The target was a bacterial 4a-hydroxytetrahydrobiopterin dehydratase.

Target sequence: MVMTKEEIEKELSQIKNWYYDGKHIVRDIETKNFKETMIIVNLIAGISEAHFHHPDVEFGYKRIKIKLMTHSENGITEKDIKLAKDLENFMGKILQR

Starting nanobody, numbered sequentially along the chain: QVQLVESGGGLVQAGASLRLSCAASGSLDGGLVSLMGWYRQAPGKQRELVAAILLNLGITNYADSVKGRFTISRDRAKNMVYLQMNSLKPEDTAVYYCNFWSASGSSMNNSWGQGTQVTVSS

In silico complex, binder last:
Amino acid sequence: MVMTKEEIEKELSQIKNWYYDGKHIVRDIETKNFKETMIIVNLIAGISEAHFHHPDVEFGYKRIKIKLMTHSENGITEKDIKLAKDLENFMGKILQR
Amino acid sequence: QVQLVESGGGLVQAGASLRLSCAASGSLDGGLVSLMGWYRQAPGKQRELVAAILLNLGITNYADSVKGRFTISRDRAKNMVYLQMNSLKPEDTAVYYCNFWSASGSSMNNSWGQGTQVTVSS
Repeated sequence: MVMTKEEIEKELSQIKNWYYDGKHIVRDIETKNFKETMIIVNLIAGISEAHFHHPDVEFGYKRIKIKLMTHSENGITEKDIKLAKDLENFMGKILQR
Repeated sequence: QVQLVESGGGLVQAGASLRLSCAASGSLDGGLVSLMGWYRQAPGKQRELVAAILLNLGITNYADSVKGRFTISRDRAKNMVYLQMNSLKPEDTAVYYCNFWSASGSSMNNSWGQGTQVTVSS
């Protein structure tokens, strides 16, 4: 089911570091070097494929932007939230190193 | 492509322990990312991440529902990944799948086992 803005904001308050821009839930990441960028990008790919739910990902030298929505529903669903939670938990451990 | 075979599932009572094994045929090393994970799927539910290990760095991650009860580990010599499941609850009932994700240059591996059933009775 497509979530309301209020439902989205409630879920994001529990994840931290993610925001809703009116269309996607979004995570902006700054990395220490290009190797860390590529490790995180490939980790995102692996976890997303395991969920069979895929974000748009933009990345550069030391920056990553993750954007999630459910295109088939034209909105944010539980699939987006579950993937964001799994990504954040894992990425947080890498970024803290 | 790496092939994965799970074993160790079964029917147990709440509070019991089980250890799942994932046997890999082929190297799990060498990628920029080599990610082993256990996922589970109960009837009518989406497949969910249970535990994962980023082999490159030895970093583990767990779903909140299993933290403190489950442990993922690797035996490099036997080319095995394990999921030790303690204090099992009826909510842990599912088919458990092992997954290997690896990216290396232009090559990608995404291997799944066939799954092993875990049933926890109250």

All structures and changes in binding described here were computational predictions, and none was checked by experiment.

## Trial 1: Positions 61 and 101

With N61->H and W101->S in the starting binder, the modelled interface deteriorated sharply, and no reliable pose emerged. In CDR2, N61 had packed against target N89 and F90 and hydrogen-bonded to K93. In CDR3, W101 had covered target A45, G46 and E49 and hydrogen-bonded to the backbone of N42. Serine probably left that helical surface uncovered, although either mutation could have been responsible.

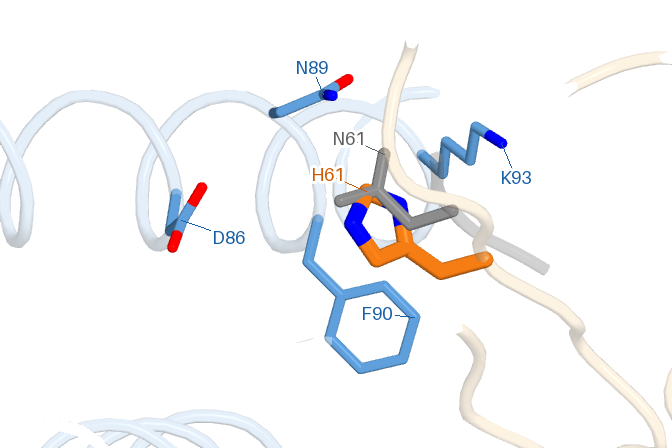
N61->H beside target N89, F90 and K93, with the old side chain in gray, the new one in orange and target residues in blue. Only one of the repeated predictions is pictured each time, with dashes for its possible hydrogen bonds; the text goes by what most predictions agree on, which may be fewer bonds.

## Trial 2: Positions 101 and 110

W101->F and N110->H were predicted to be helpful, and this design became the running best. F101 gave up the tryptophan's hydrogen bond and its contact with target E49 but still covered A45 and G46, small residues that let a ring lie close to the helix. H110 packed against target E49, which asparagine had only grazed. The two CDR3 rings may thus have shared the surface once covered by tryptophan.

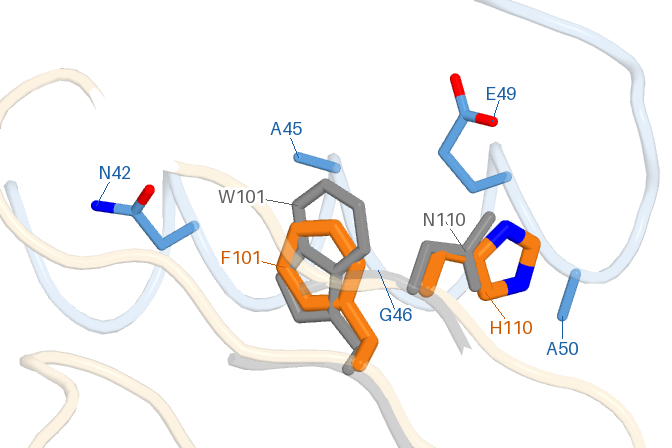
W101->F and N110->H with target N42, A45, G46, E49 and A50.

## Trial 3: Positions 36, 56 and 60

M36->V, N56->T and T60->I left the modelled interface about as good as before and were not retained. Position 36 stayed clear of the target, T56 only brushed target I39, and I60 lost the backbone hydrogen bond to target K93. New packing by binder L57 on target I39 and I94, and by N61 on K93, may have offset that loss.

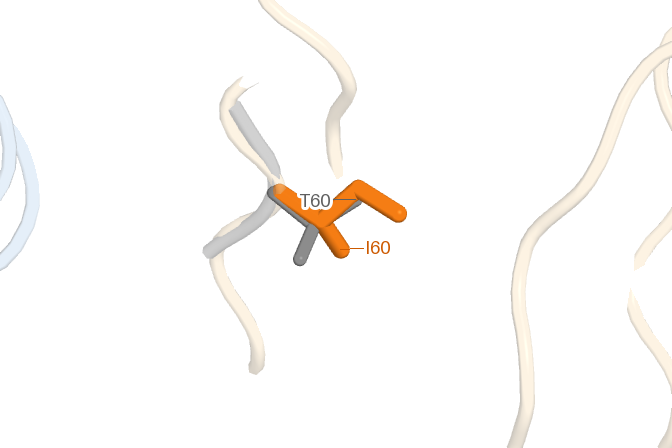
T60->I, with no target residue near enough to be drawn.

## Trial 4: Positions 35, 52 and 59

By the model, L35->F, A52->P and I59->E made binding far less likely. No dependable pose was found. Binder L35 had rested on target L43, G46 and F90, A52 on F90, and I59 on K93, I94 and R97. Crowding by phenylalanine, backbone strain from proline and a charge beside hydrophobic surface were all plausible causes.

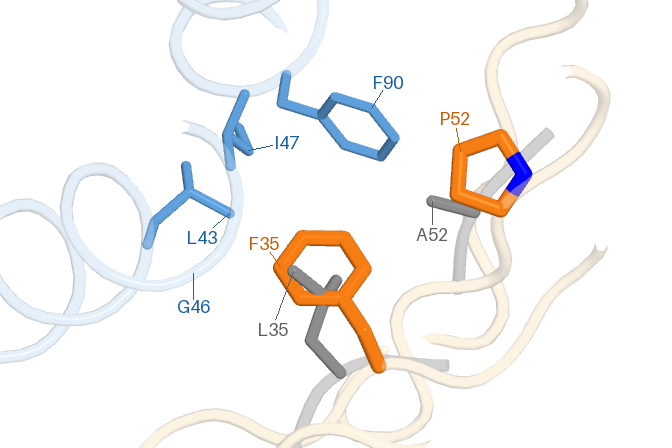
L35->F and A52->P with target L43, G46, I47 and F90.

## Trial 5: Positions 60 and 110

The pair T60->P and H110->N was predicted to be harmful. Proline, which has no amide hydrogen and restricts the backbone, did not keep the hydrogen bond to target K93. N110 barely reached target E49, where histidine had packed. Either loss could explain the result, and the trial 2 design remained the running best.

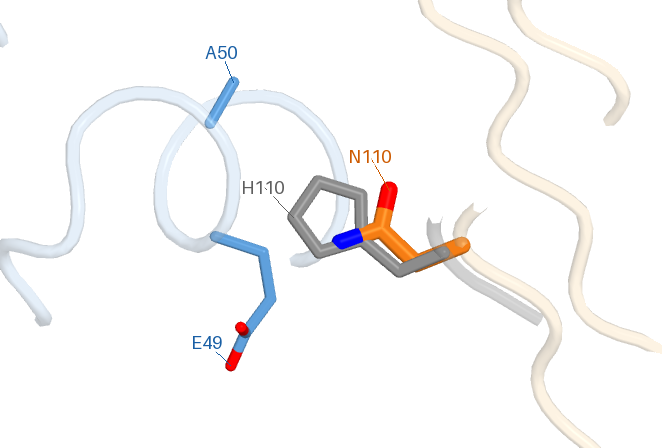
H110->N with target E49 and A50.

## Trial 6: Positions 36 and 55

The modelled interface improved with M36->V in CDR1 and L55->I in CDR2, and both were carried forward. Neither position made lasting contact with the target before or after. Elsewhere, binder L57 gained packing on target I39 and N61 on K93, while I59 loosened from I94. The β-branched side chains may have adjusted the loops indirectly, but the contacts gave no clear explanation.

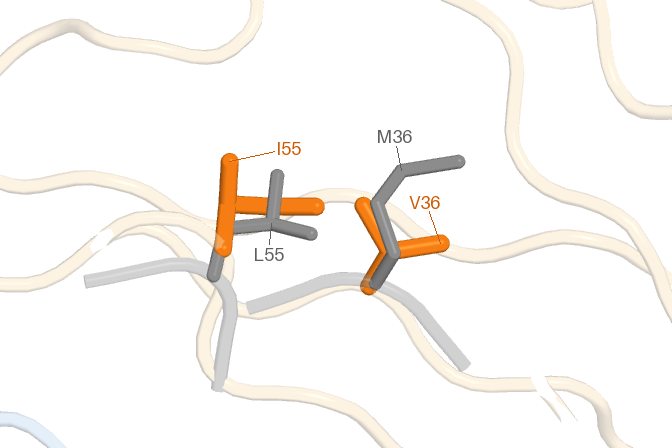
M36->V and L55->I, with no target residue close enough to show.

## Trial 7: Positions 57 and 99

Introducing L57->F and N99->Y made the design less likely to bind, by the model. F57 kept target I39 and added R97. Y99 packed on target A50, which asparagine had scarcely touched, and hydrogen-bonded to the backbone of G46. However, binder L35 lost target L43 and G46, so the larger rings may have gained their contacts by displacing existing packing.

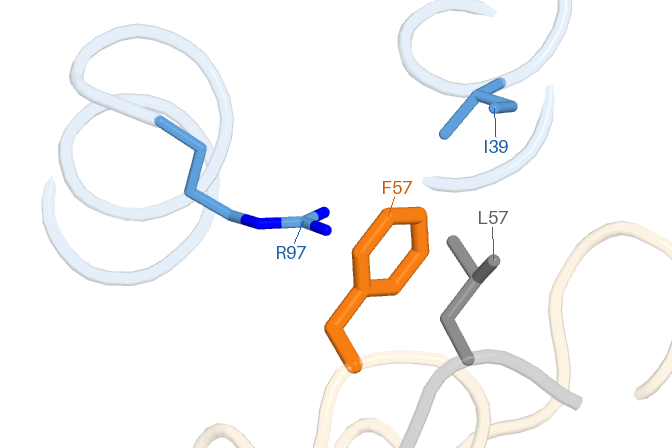
L57->F with target I39 and R97.

## Trial 8: Positions 59 and 99

I59->R with N99->S was predicted to be very harmful, and the complex could not be modelled with confidence. In the running best, I59 lay lightly against target F90, K93 and I94, and N99 just reached A50. Arginine near target K93 and R97 may have been repelled, though the serine could also have contributed.

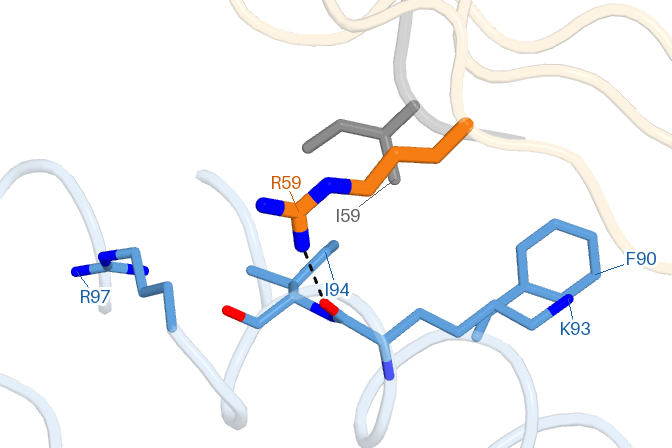
I59->R with target F90, K93, I94 and R97.

## Trial 9: Positions 54 and 99

Combining L54->P with N99->S caused a severe deterioration of the modelled interface. No convincing pose remained. Binder L54 had packed on target F90 and I94, and proline would be expected to shorten that reach and distort CDR2. Since N99->S also appeared in trial 8, a structural role for the asparagine, despite its faint contact with target A50, was possible too.

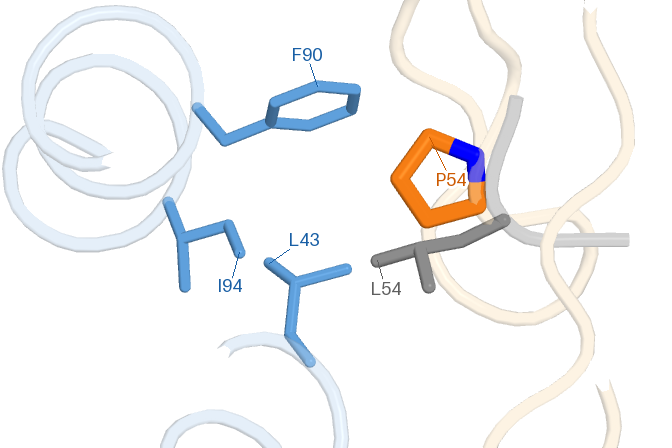
L54->P with target L43, F90 and I94.

## Trial 10: Positions 60 and 101

T60->F and F101->Y lowered the modelled likelihood of binding. F60 only skimmed target K93, much as threonine had, and Y101 covered target A45 and G46 just as phenylalanine had. The added hydroxyl found no hydrogen-bonding partner on the target, which may have carried a cost, but the contacts did not account for the decline.

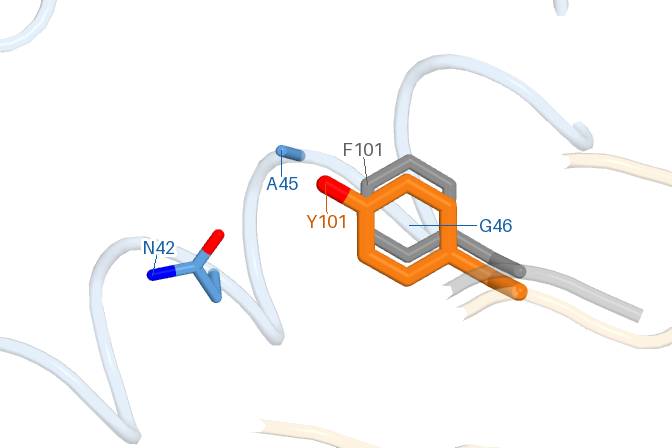
F101->Y with target N42, A45 and G46.

## Trial 11: Positions 58, 60 and 106

Together, G58->N, T60->I and S106->G improved the modelled interface and gave a new running best. Positions 58 and 106 stayed away from the target, while I60 restored the backbone hydrogen bond to target K93. Binder L35 gained target I47, and L57 moved from I39 to I94 and R97, although some hydrogen bonding to target N89 was lost. T60->I had not produced the K93 bond in trial 3, which suggested that it depended on the surrounding loop.

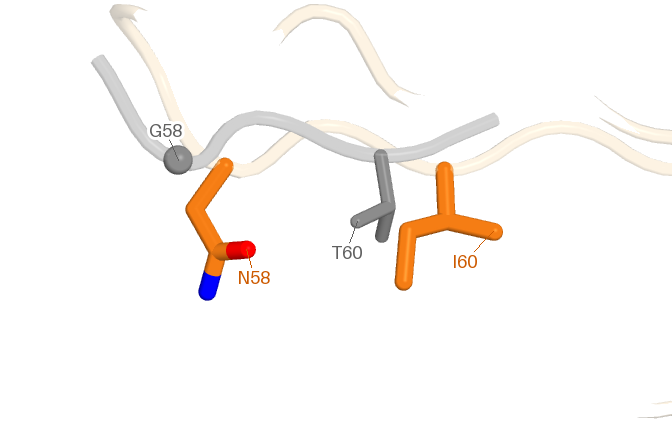
T60->I and G58->N, with no target residue within drawing range.

## Trial 12: Positions 101 and 110

The reversions F101->W and H110->N were predicted to be harmful. Tryptophan regained target E49 and its hydrogen bond to the N42 backbone, but N110 hardly met E49, and binder L35 lost target G46 and I47. This mirrored trial 2: the phenylalanine and histidine pair was favored on two backgrounds, even without that hydrogen bond.

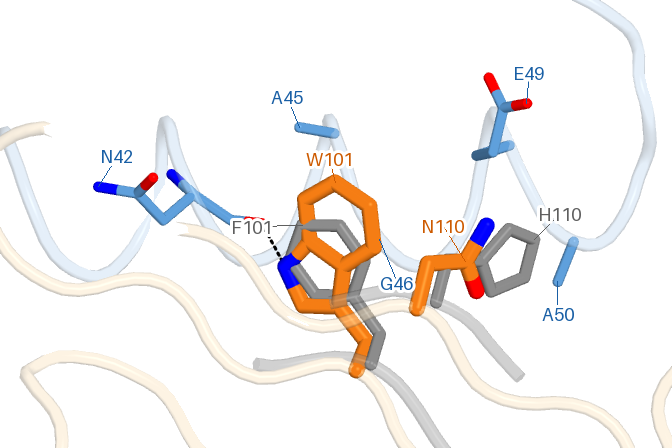
F101->W and H110->N with target N42, A45, G46, E49 and A50.

## Trial 13: Positions 52, 61 and 99

After A52->W, N61->G and N99->D, the binder was much less likely to bind, by the model. It adopted a different pose, with W52 reaching target I47 and A50 as well as F90. G61 lost the asparagine's hydrogen bonds to target N89 and K93, and D99 made no stable contact. Added bulk at position 52 and the loss of a polar anchor could both have shifted the binder.

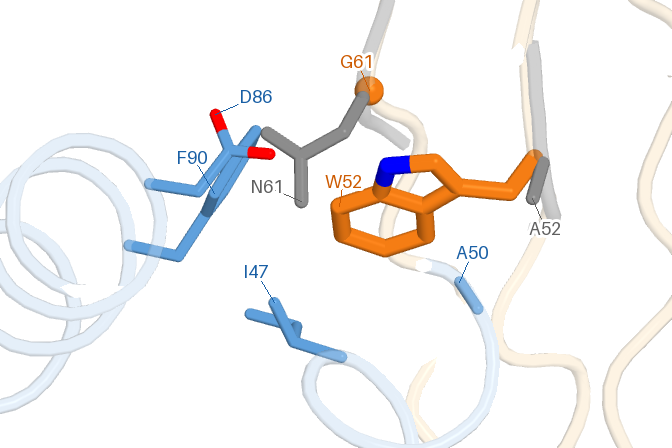
A52->W and N61->G with target I47, A50, D86 and F90, the old binder overlaid on the new pose.

## Trial 14: Positions 32 and 59

The modelled interface deteriorated markedly with L32->I and I59->Y. In CDR1, I32 only grazed target M38 and I39, on which leucine had packed. Y59 kept target F90 and K93 but lost I94. The hydrogen bonds from binder I60 to target K93 and from N61 to the N89 backbone also disappeared, suggesting that CDR2 had shifted.

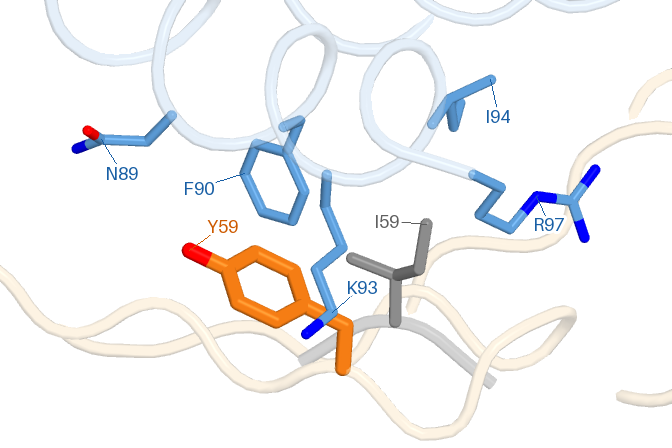
I59->Y with target N89, F90, K93, I94 and R97.

## Trial 15: Positions 32 and 59

Pairing L32->I with I59->V was predicted to be harmful. I32 again packed poorly, while V59 traded target F90 and I94 for R97. The same CDR2 hydrogen bonds were lost, but binder N61 and Y62 formed others to target N89. Because only position 59 differed from trial 14, the milder decline indicated that valine was better tolerated there than tyrosine.

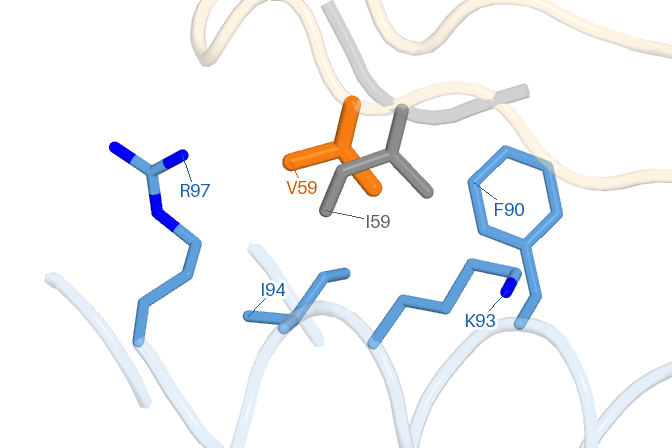
I59->V with target F90, K93, I94 and R97.

## Trial 16: Positions 57 and 101

L57->G and F101->H greatly reduced the modelled chance of binding. G57 exchanged packing on target I94 and R97 for a backbone hydrogen bond to R97. H101 kept target A45 and G46 and hydrogen-bonded to the N42 backbone, while binder L35 lost G46. The new polar contacts apparently did not compensate for the lost hydrophobic surface.

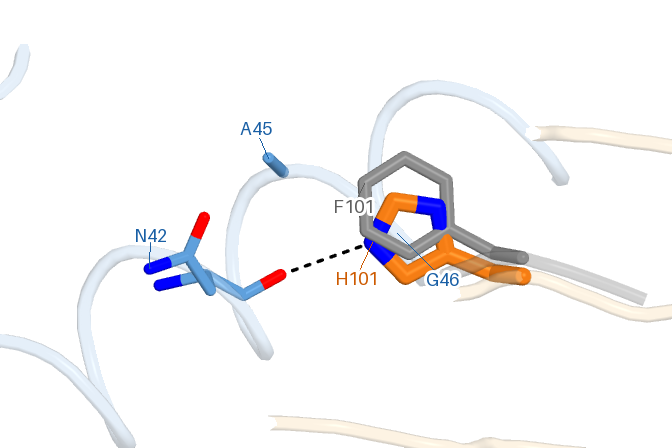
F101->H with target N42, A45 and G46.

## Trial 17: Positions 33, 57 and 59

A large deterioration of the modelled interface followed V33->T, L57->I and I59->L. T33 hydrogen-bonded to target N42 but lost the valine's packing on I39, and neighboring L32 came away from target M38 and I39. I57 lost target I94, and L59 exchanged F90 for R97. These conservative mutations seemed, in combination, to loosen hydrophobic packing in both loops.

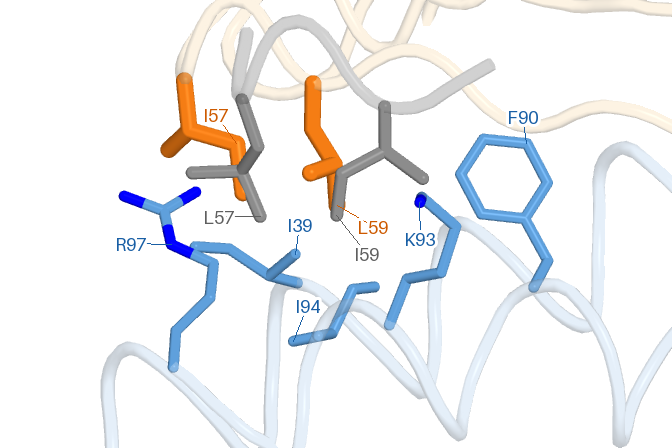
I59->L and L57->I with target I39, F90, K93, I94 and R97.

## Trial 18: Positions 32 and 54

With L32->F and L54->V, binding became less likely, by the model. F32 contacted target M38 and I39 as leucine had, whereas the shorter V54 kept F90 but no longer reached I94. Binder L35 also lost target I47, and I59 lost F90. Thinner packing over this hydrophobic patch was a plausible cause.

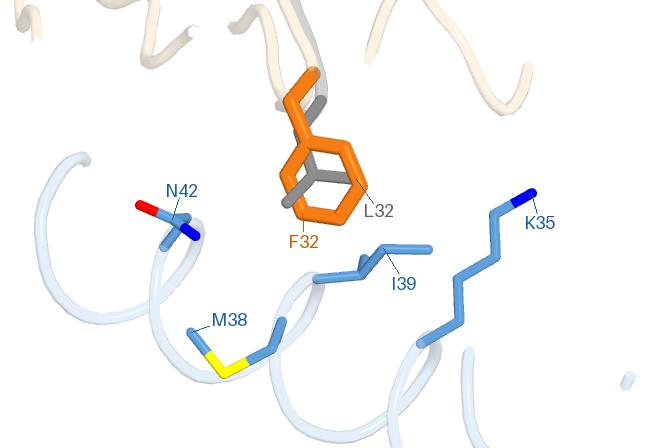
L32->F with target K35, M38, I39 and N42.

## Trial 19: Positions 35, 60 and 61

L35->D, I60->Q and N61->H were predicted to be strongly harmful, leaving no trustworthy pose. Aspartate replaced a leucine lying against target L43, G46, I47 and F90, where burying a charge would be costly. The other mutations may have disturbed the hydrogen bonds from binder I60 and N61 to target K93 and N89.

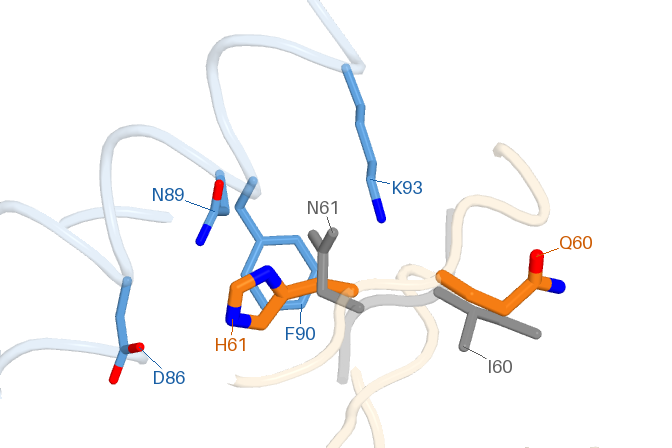
N61->H and I60->Q with target D86, N89, F90 and K93.

## The resulting design

The overall best was the trial 11 design, carrying M36->V, L55->I, G58->N, T60->I, W101->F, S106->G and N110->H. Its interface was modelled with confidence, and it was predicted to be far more likely to bind than the starting nanobody.

Final sequence: QVQLVESGGGLVQAGASLRLSCAASGSLDGGLVSLVGWYRQAPGKQRELVAAILINLNIINYADSVKGRFTISRDRAKNMVYLQMNSLKPEDTAVYYCNFFSASGGSMNHSWGQGTQVTVSS

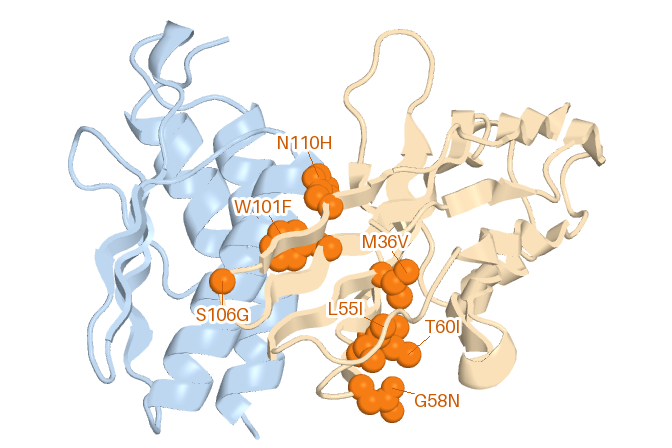
The final complex, with the target in pale blue, the binder in pale orange and side chains differing from the start as orange spheres.

The predictions favored medium-sized aliphatic side chains over the target's hydrophobic helical face: binder L32 and V33 around target M38 and I39, L35 on L43, G46, I47 and F90, and L54, L57 and I59 around F90 and I94, with a small A52 beside F90. Polar anchoring came from binder N61 and the backbone of I60, at target N89 and K93. In CDR3, the preferred pair was phenylalanine at 101, over target A45 and G46, and histidine at 110, against E49.

The predictions argued against charges at binder positions 35 and 59, proline in CDR2, bulky rings at 35, 52 and 59, replacing N61 or N99, and trading hydrophobic packing for hydrogen bonds. Because every trial combined mutations, these preferences remained largely inferences.